# Designing an antibody Fv against NFATC1

The target is bovine nuclear factor of activated T-cells, cytoplasmic 1 (NFATC1).

Target sequence: PSLPALDWQLPSHSGPYELRIEVQPKSHHRAHYETEGSRGAVKASAGGHPSVQLHGYVESEPLTLQLFIGTADDRLLRPHAFYQVHRITGKTVSTASHEAVVCSTKVLEIPLLPENNMRATIDCAGILKLRNSDIELRKGETDIGRKNTRVRLVFRVHIPQPNGRTLSLQVASNPIECSQRSA

Starting Fv, with VH and VL each numbered sequentially: VH: QVQLQESGPGLVKPSETLSLTCTVSGGSISSYYVHWVRQAPGKGLEWLGVIYYSGSTDYNTPFTSRLTISVDTSKNQFSLKLSSVTAADTAVYYCARGYRYPWSGYFDYWGQGTLVTVSS VL: EIVLTQSPDFQSVTPKEKVTITCRASQSIGSSIHWYQQKPDQSPKLLIKYASQSFSGIPSRFSGSGSGTDFTLTINSLEAEDAATYYCHQSSSLPYTFGQGTKLEIK

All structures and binding effects here are computer predictions, not measurements.

## Step 1: VH Y101T and P102D

In CDR-H3, a small threonine replaces the aromatic Tyr101 and an acidic aspartate replaces the rigid Pro102. The starting Fv, our first template, has no reliable placement on the target, so neither old residue has known contacts. Would this variant be a stronger or a weaker candidate for binding?

Prediction: Neither; it seems equally poor.

The Fv still finds no definite site. Both substitutions are nevertheless carried forward into the template.

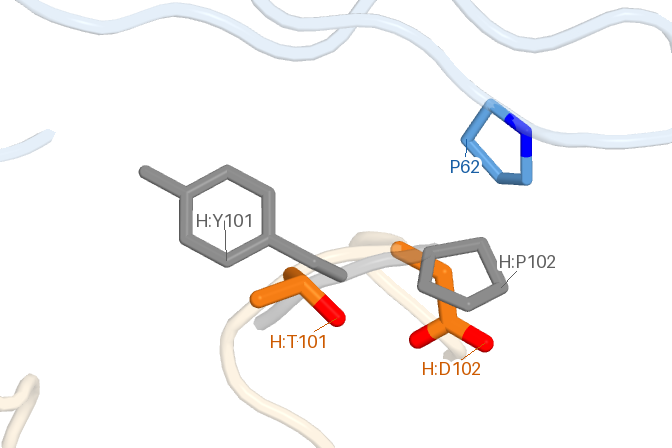
VH Y101T and P102D near target Pro62, with the old binder laid onto the new pose, old side chains in gray, new ones in orange and target residues in blue. Here and below, any dashes link polar atoms that lie close in one sampled model; the text follows the consensus of the predictions, so the two can differ.

## Step 2: VH R100K, T101Y and D102E

Arg100 and Asp102 in CDR-H3 give way to residues of the same charge, and position 101 returns to tyrosine. None has an identifiable partner in the template. Would this variant outcompete the template for the target?

Prediction: Plausibly not; they look evenly matched, and both poor.

Reshaping the charged side chains brings no dependable binding mode, and the template stays.

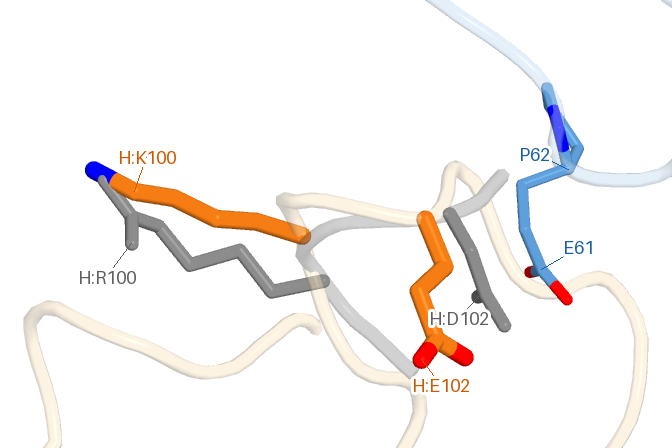
VH D102E and R100K, with target Glu61 and Pro62.

## Step 3: VH S31Y and T101Y

Tyrosines replace Ser31 in CDR-H1 and Thr101 in CDR-H3, two small residues with no assignable contacts. Is the modelled effect on affinity positive, negative or null?

Prediction: Null.

Tyrosine is common in antibody interfaces because it can both pack and hydrogen-bond, but these two leave the docking uncertain. Neither is kept.

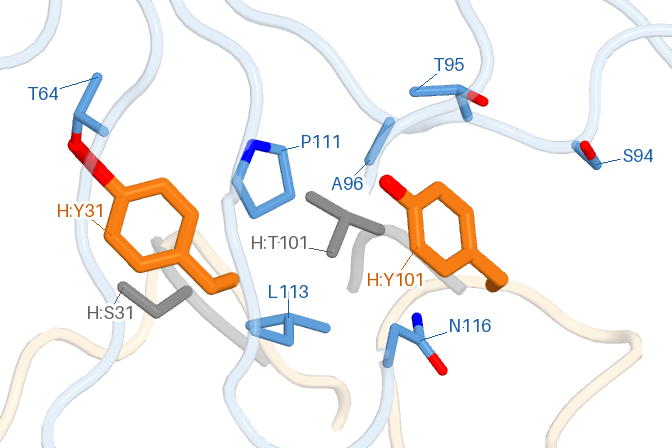
VH T101Y and S31Y, with the old binder laid onto the new pose, among target Thr64, Ser94, Thr95, Ala96, Pro111, Leu113 and Asn116.

## Step 4: VH S31R and T101Y

At the same two positions, Ser31 now becomes a long, positively charged arginine while Thr101 becomes tyrosine. What happens to binding?

Prediction: It likely stays put, as poor as before.

No trustworthy complex emerges to show whether the arginine finds a partner. The template is unchanged.

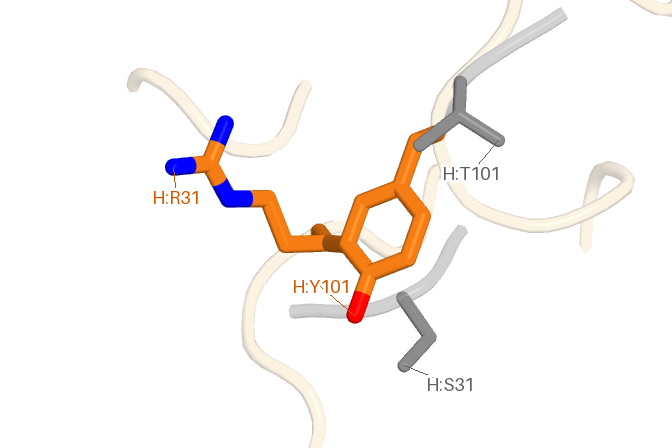
VH T101Y and S31R, with no target residue near enough to draw.

## Step 5: VH T101Y and S104Y

Thr101 and Ser104, whose contacts are undefined, become tyrosines on either side of VH Trp103. Does the variant gain or lose affinity compared with the template?

Prediction: Neither; its expected affinity remains poor.

This more aromatic CDR-H3 does not settle the Fv on the target, and the pair is dropped.

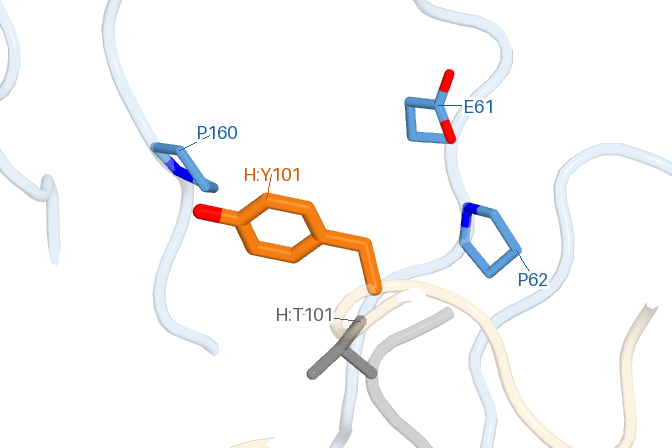
VH T101Y, with target Glu61, Pro62 and Pro160.

## Step 6: VH Y53R and T101Y

Tyr53 in CDR-H2, also without a known partner, trades its ring for arginine's positive charge, alongside T101Y in CDR-H3. Does the variant hold onto the target as well as before?

Prediction: Yes, though that only means just as poorly.

The placement remains too uncertain for a structural explanation, and the template stands.

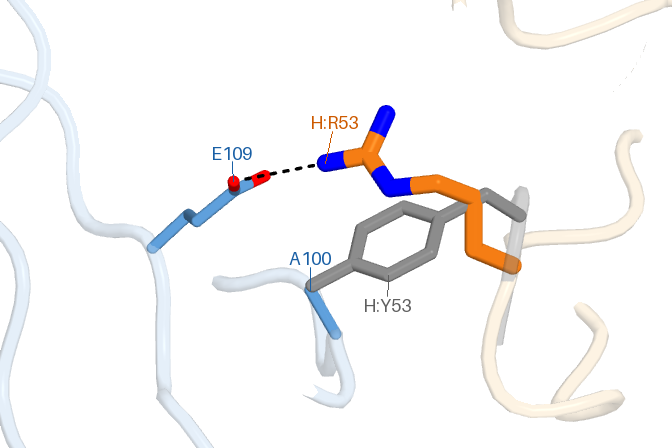
VH Y53R, with the old binder laid onto the new pose, near target Ala100 and Glu109.

## Step 7: VH S56D and VL Q53K

VH Ser56 in CDR-H2 becomes a negative aspartate, and VL Gln53 in CDR-L2 becomes a positive lysine. Neither old residue has defined contacts. Would this variant be a stronger or a weaker candidate for binding?

Prediction: Much stronger, it seems.

The Fv now adopts a definite pose. VH Asp56 rests against target Arg87 and His98 and hydrogen-bonds to the backbone of target Glu99, while VL Lys53 only grazes target Ser60. A carboxylate can accept a backbone hydrogen bond and suits a spot near arginine, so the aspartate is plausibly the larger contributor, although this step cannot separate the two. Both join the template.

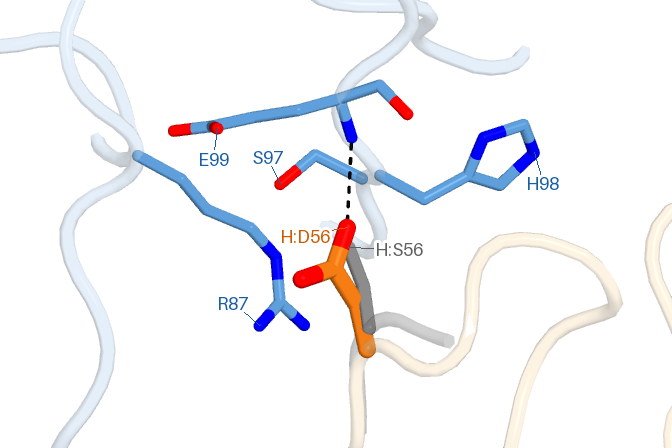
VH S56D, with target Arg87, Ser97, His98 and Glu99.

## Step 8: VH W103K

Lysine replaces Trp103 in CDR-H3. The tryptophan hydrogen-bonds to target Thr64 and lies against target Ala96, Ser97, His98, Glu109, Ile110 and Pro111. Would this variant outcompete the template?

Prediction: No, plausibly it would lose by a wide margin.

This single substitution leaves the Fv without a credible pose. The broad indole ring probably anchors the loop across neighboring target strands, a surface that a slender, charged lysine would cover poorly. Trp103 stays.

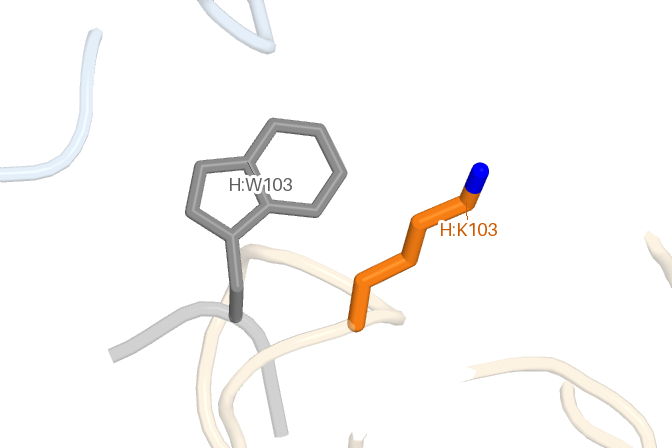
VH W103K, with the old binder laid onto the new pose and no target residue near enough to draw.

## Step 9: VH S104R and VL S32N

VH Ser104 in CDR-H3, which has no consistent target contact, becomes arginine. VL Ser32 in CDR-L1, which hydrogen-bonds to target Glu115, becomes asparagine. Is the computed effect on affinity positive, negative or null?

Prediction: Strongly negative.

The docking becomes unreliable. Arginine may crowd the interface, or asparagine may fit badly beside target Glu115, but the pair alone cannot tell us which. Both serines remain.

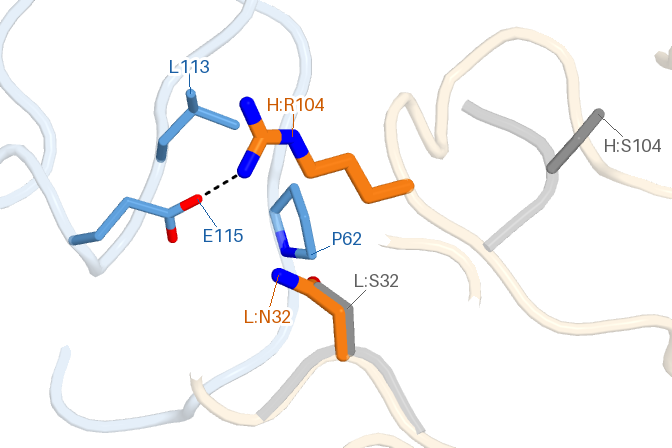
VH S104R and VL S32N, with the old binder laid onto the new pose, near target Pro62, Leu113 and Glu115.

## Step 10: VH T61D and T101Y, VL K53Q

VH Thr61, a framework residue lying against target Lys91, becomes aspartate. VH Thr101 and VL Lys53, which brush target Pro62 and Ser60 respectively, revert to tyrosine and glutamine. What happens to binding?

Prediction: It likely goes down sharply.

An aspartate next to a lysine might suggest a salt bridge, yet no convincing complex forms. Any of the three substitutions could contribute, and none is retained.

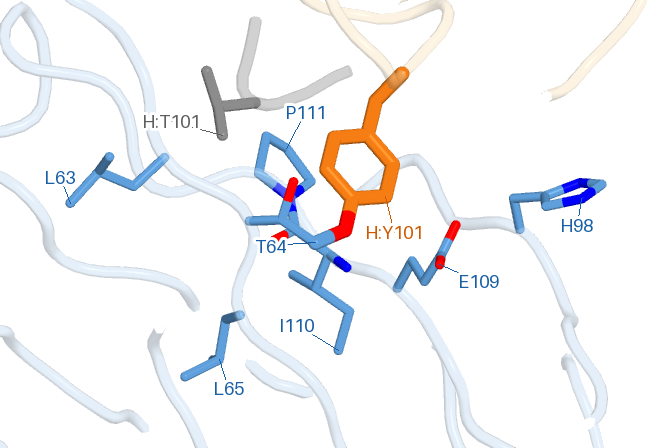
VH T101Y, with the old binder laid onto the new pose, among target Leu63, Thr64, Leu65, His98, Glu109, Ile110 and Pro111.

## Step 11: VL S91Y

Ser91 in CDR-L3, which makes no lasting contact with the target, becomes tyrosine. Does the variant gain or lose affinity compared with the template?

Prediction: It gains a great deal of modelled affinity.

VL Tyr91 packs against target Leu113 and Glu115 and hydrogen-bonds to that glutamate. Its ring likely spans a gap that serine cannot, meeting the leucine while delivering a hydroxyl to the acid.

Other contacts shift too. VL Leu94 picks up target Ala96, VH Trp103 lets go of target Ala96 and Ser97, and VL Ser32 loses its hydrogen bond to target Glu115. This variant becomes the template.

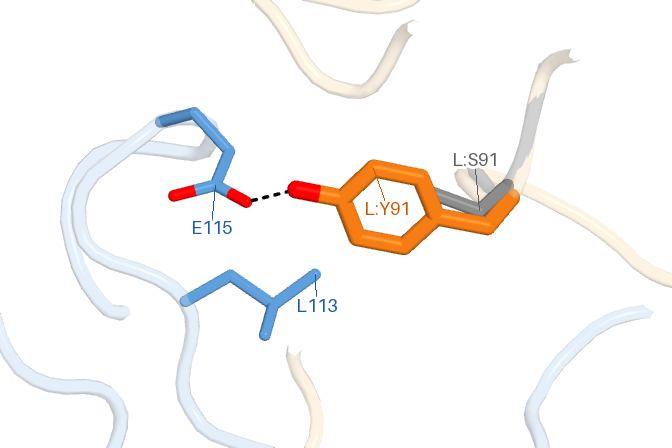
VL S91Y, with target Leu113 and Glu115.

## Step 12: VH T101Y, VL K53Q and Y91S

Three positions return to their starting residues. VH Thr101 now has no regular partner, VL Lys53 skims target Ser60, and VL Tyr91 engages target Leu113 and Glu115. Does the variant still hold onto the target as well as before?

Prediction: No, it is expected to hold on far less well.

A pose survives, with VH Tyr101 grazing target Pro62 and VH Trp103 regaining target Ala96, but VL Ser91 and Gln53 make no persistent contact. Given step 11, losing VL Tyr91 probably explains much of the drop. The template is kept.

This variant differs from that of step 10 only in having threonine at VH 61, which suggests that aspartate there upset the docking.

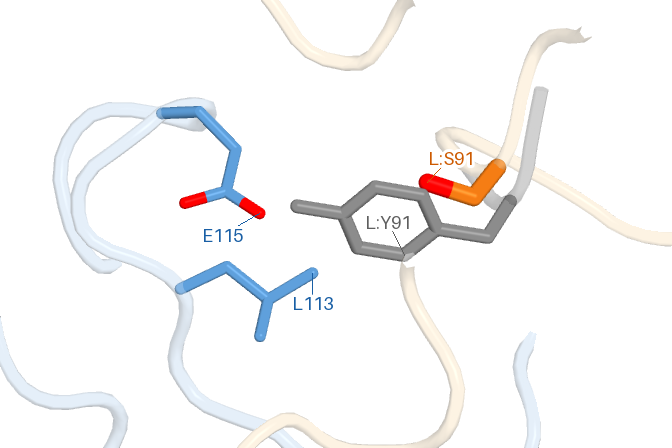
VL Y91S, with target Leu113 and Glu115.

## Step 13: VH S104R and VL Y96W

VH Ser104, now lightly touching target Pro62, becomes arginine. VL Tyr96 in CDR-L3, just reaching target Ala96, becomes tryptophan. Is the modelled effect on affinity positive, negative or null?

Prediction: Negative, by a large amount.

The Fv no longer docks reliably, perhaps because one or both sites lack room for a larger side chain. Both variants carrying VH S104R fare badly, but neither tests it alone. The pair is discarded.

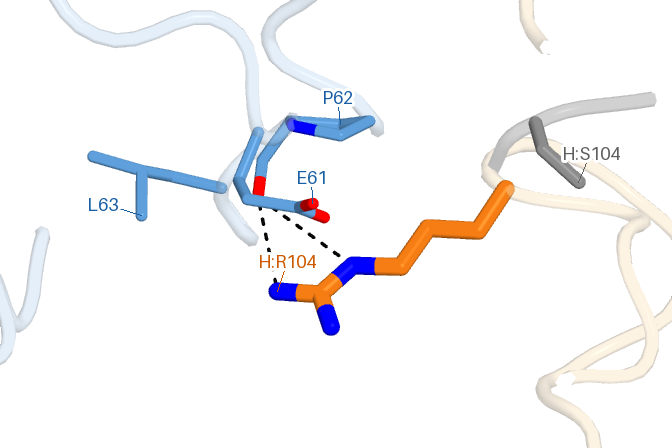
VH S104R, with target Glu61, Pro62 and Leu63.

## Step 14: VL S32N

Asparagine replaces Ser32, which in this template makes only glancing contact with target Leu113, Glu115 and Asn116. Would this variant outcompete the template?

Prediction: No, plausibly it would lose heavily.

No dependable pose remains, a result that such light contacts do not readily explain. The larger amide may fit poorly against the target loop around Glu115, which would also be consistent with step 9. Serine is retained.

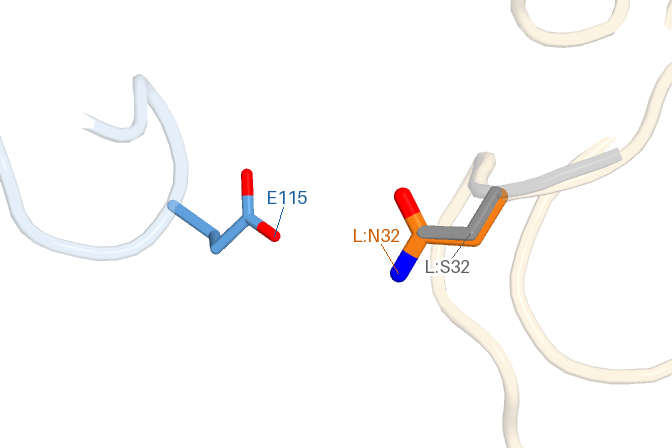
VL S32N, with the old binder laid onto the new pose, near target Glu115.

## Step 15: VH Y33E and W103L, VL S92H

VH Tyr33 in CDR-H1, hydrogen-bonded to target His98, becomes glutamate. VH Trp103, which hydrogen-bonds to target Thr64 and covers target Pro62, His98, Ile110 and Pro111, becomes leucine. VL Ser92 in CDR-L3, at the edge of target Ser94 and Asn116, becomes histidine. Is the computed effect on affinity positive, negative or null?

Prediction: Markedly negative.

The binding mode dissolves. Removing two aromatic partners of target His98 is a plausible cause, though the histidine may also matter. None of the three is adopted.

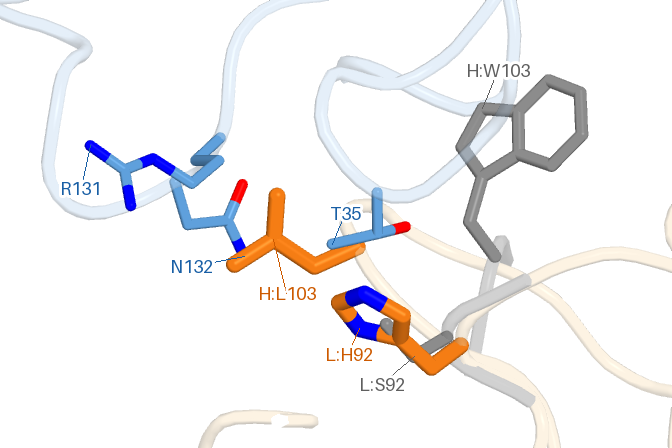
VH W103L and VL S92H, with the old binder laid onto the new pose, near target Thr35, Arg131 and Asn132.

## The resulting design

The best design is the template from step 11, carrying VH S56D, Y101T and P102D with VL Q53K and S91Y. It is predicted to bind far better than the starting Fv, with moderate confidence in its interface.

Final sequence: VH: QVQLQESGPGLVKPSETLSLTCTVSGGSISSYYVHWVRQAPGKGLEWLGVIYYSGDTDYNTPFTSRLTISVDTSKNQFSLKLSSVTAADTAVYYCARGYRTDWSGYFDYWGQGTLVTVSS VL: EIVLTQSPDFQSVTPKEKVTITCRASQSIGSSIHWYQQKPDQSPKLLIKYASKSFSGIPSRFSGSGSGTDFTLTINSLEAEDAATYYCHQYSSLPYTFGQGTKLEIK

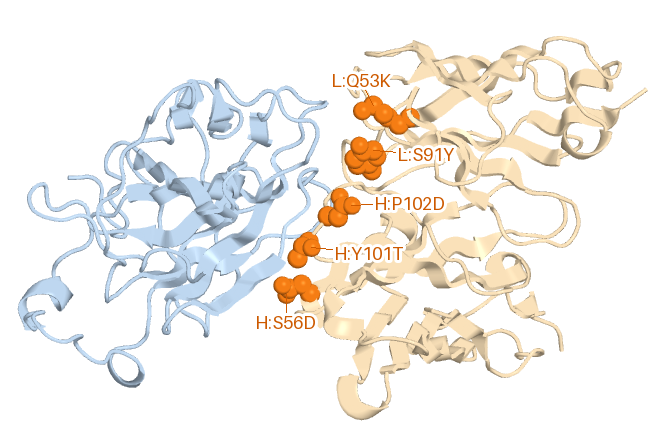
The whole final complex, with the target in pale blue, the binder in pale orange and side chains that differ from the start as orange spheres.

## What this target wants from a binder

The predictions favor two aromatic anchors, each supported by a single substitution. Tryptophan at VH 103 covers target Pro62, His98, Ile110 and Pro111 and hydrogen-bonds to target Thr64. Tyrosine at VL 91 reaches target Leu113 and Glu115.

They also favor acidic CDR-H2 residues facing target Arg87. VH Asp56 packs there, despite the like charge of target Glu99 nearby, while VH Asp58 forms a salt bridge to the arginine and the backbone of VH Thr57 hydrogen-bonds to it. VH Tyr33, Tyr52 and Tyr53 surround target His98, and VL Leu94 meets target Ser94 and Ala96, pairing backbones with the serine. These roles rest mainly on modelled contacts rather than individual tests.

The predictions argue against lysine at VH 103, asparagine in place of the small serine at VL 32, and probably aspartate in place of threonine at VH 61. Arginine at VH 104, tryptophan at VL 96 and the substitutions of step 15 are also suspect, though they appear only in combinations.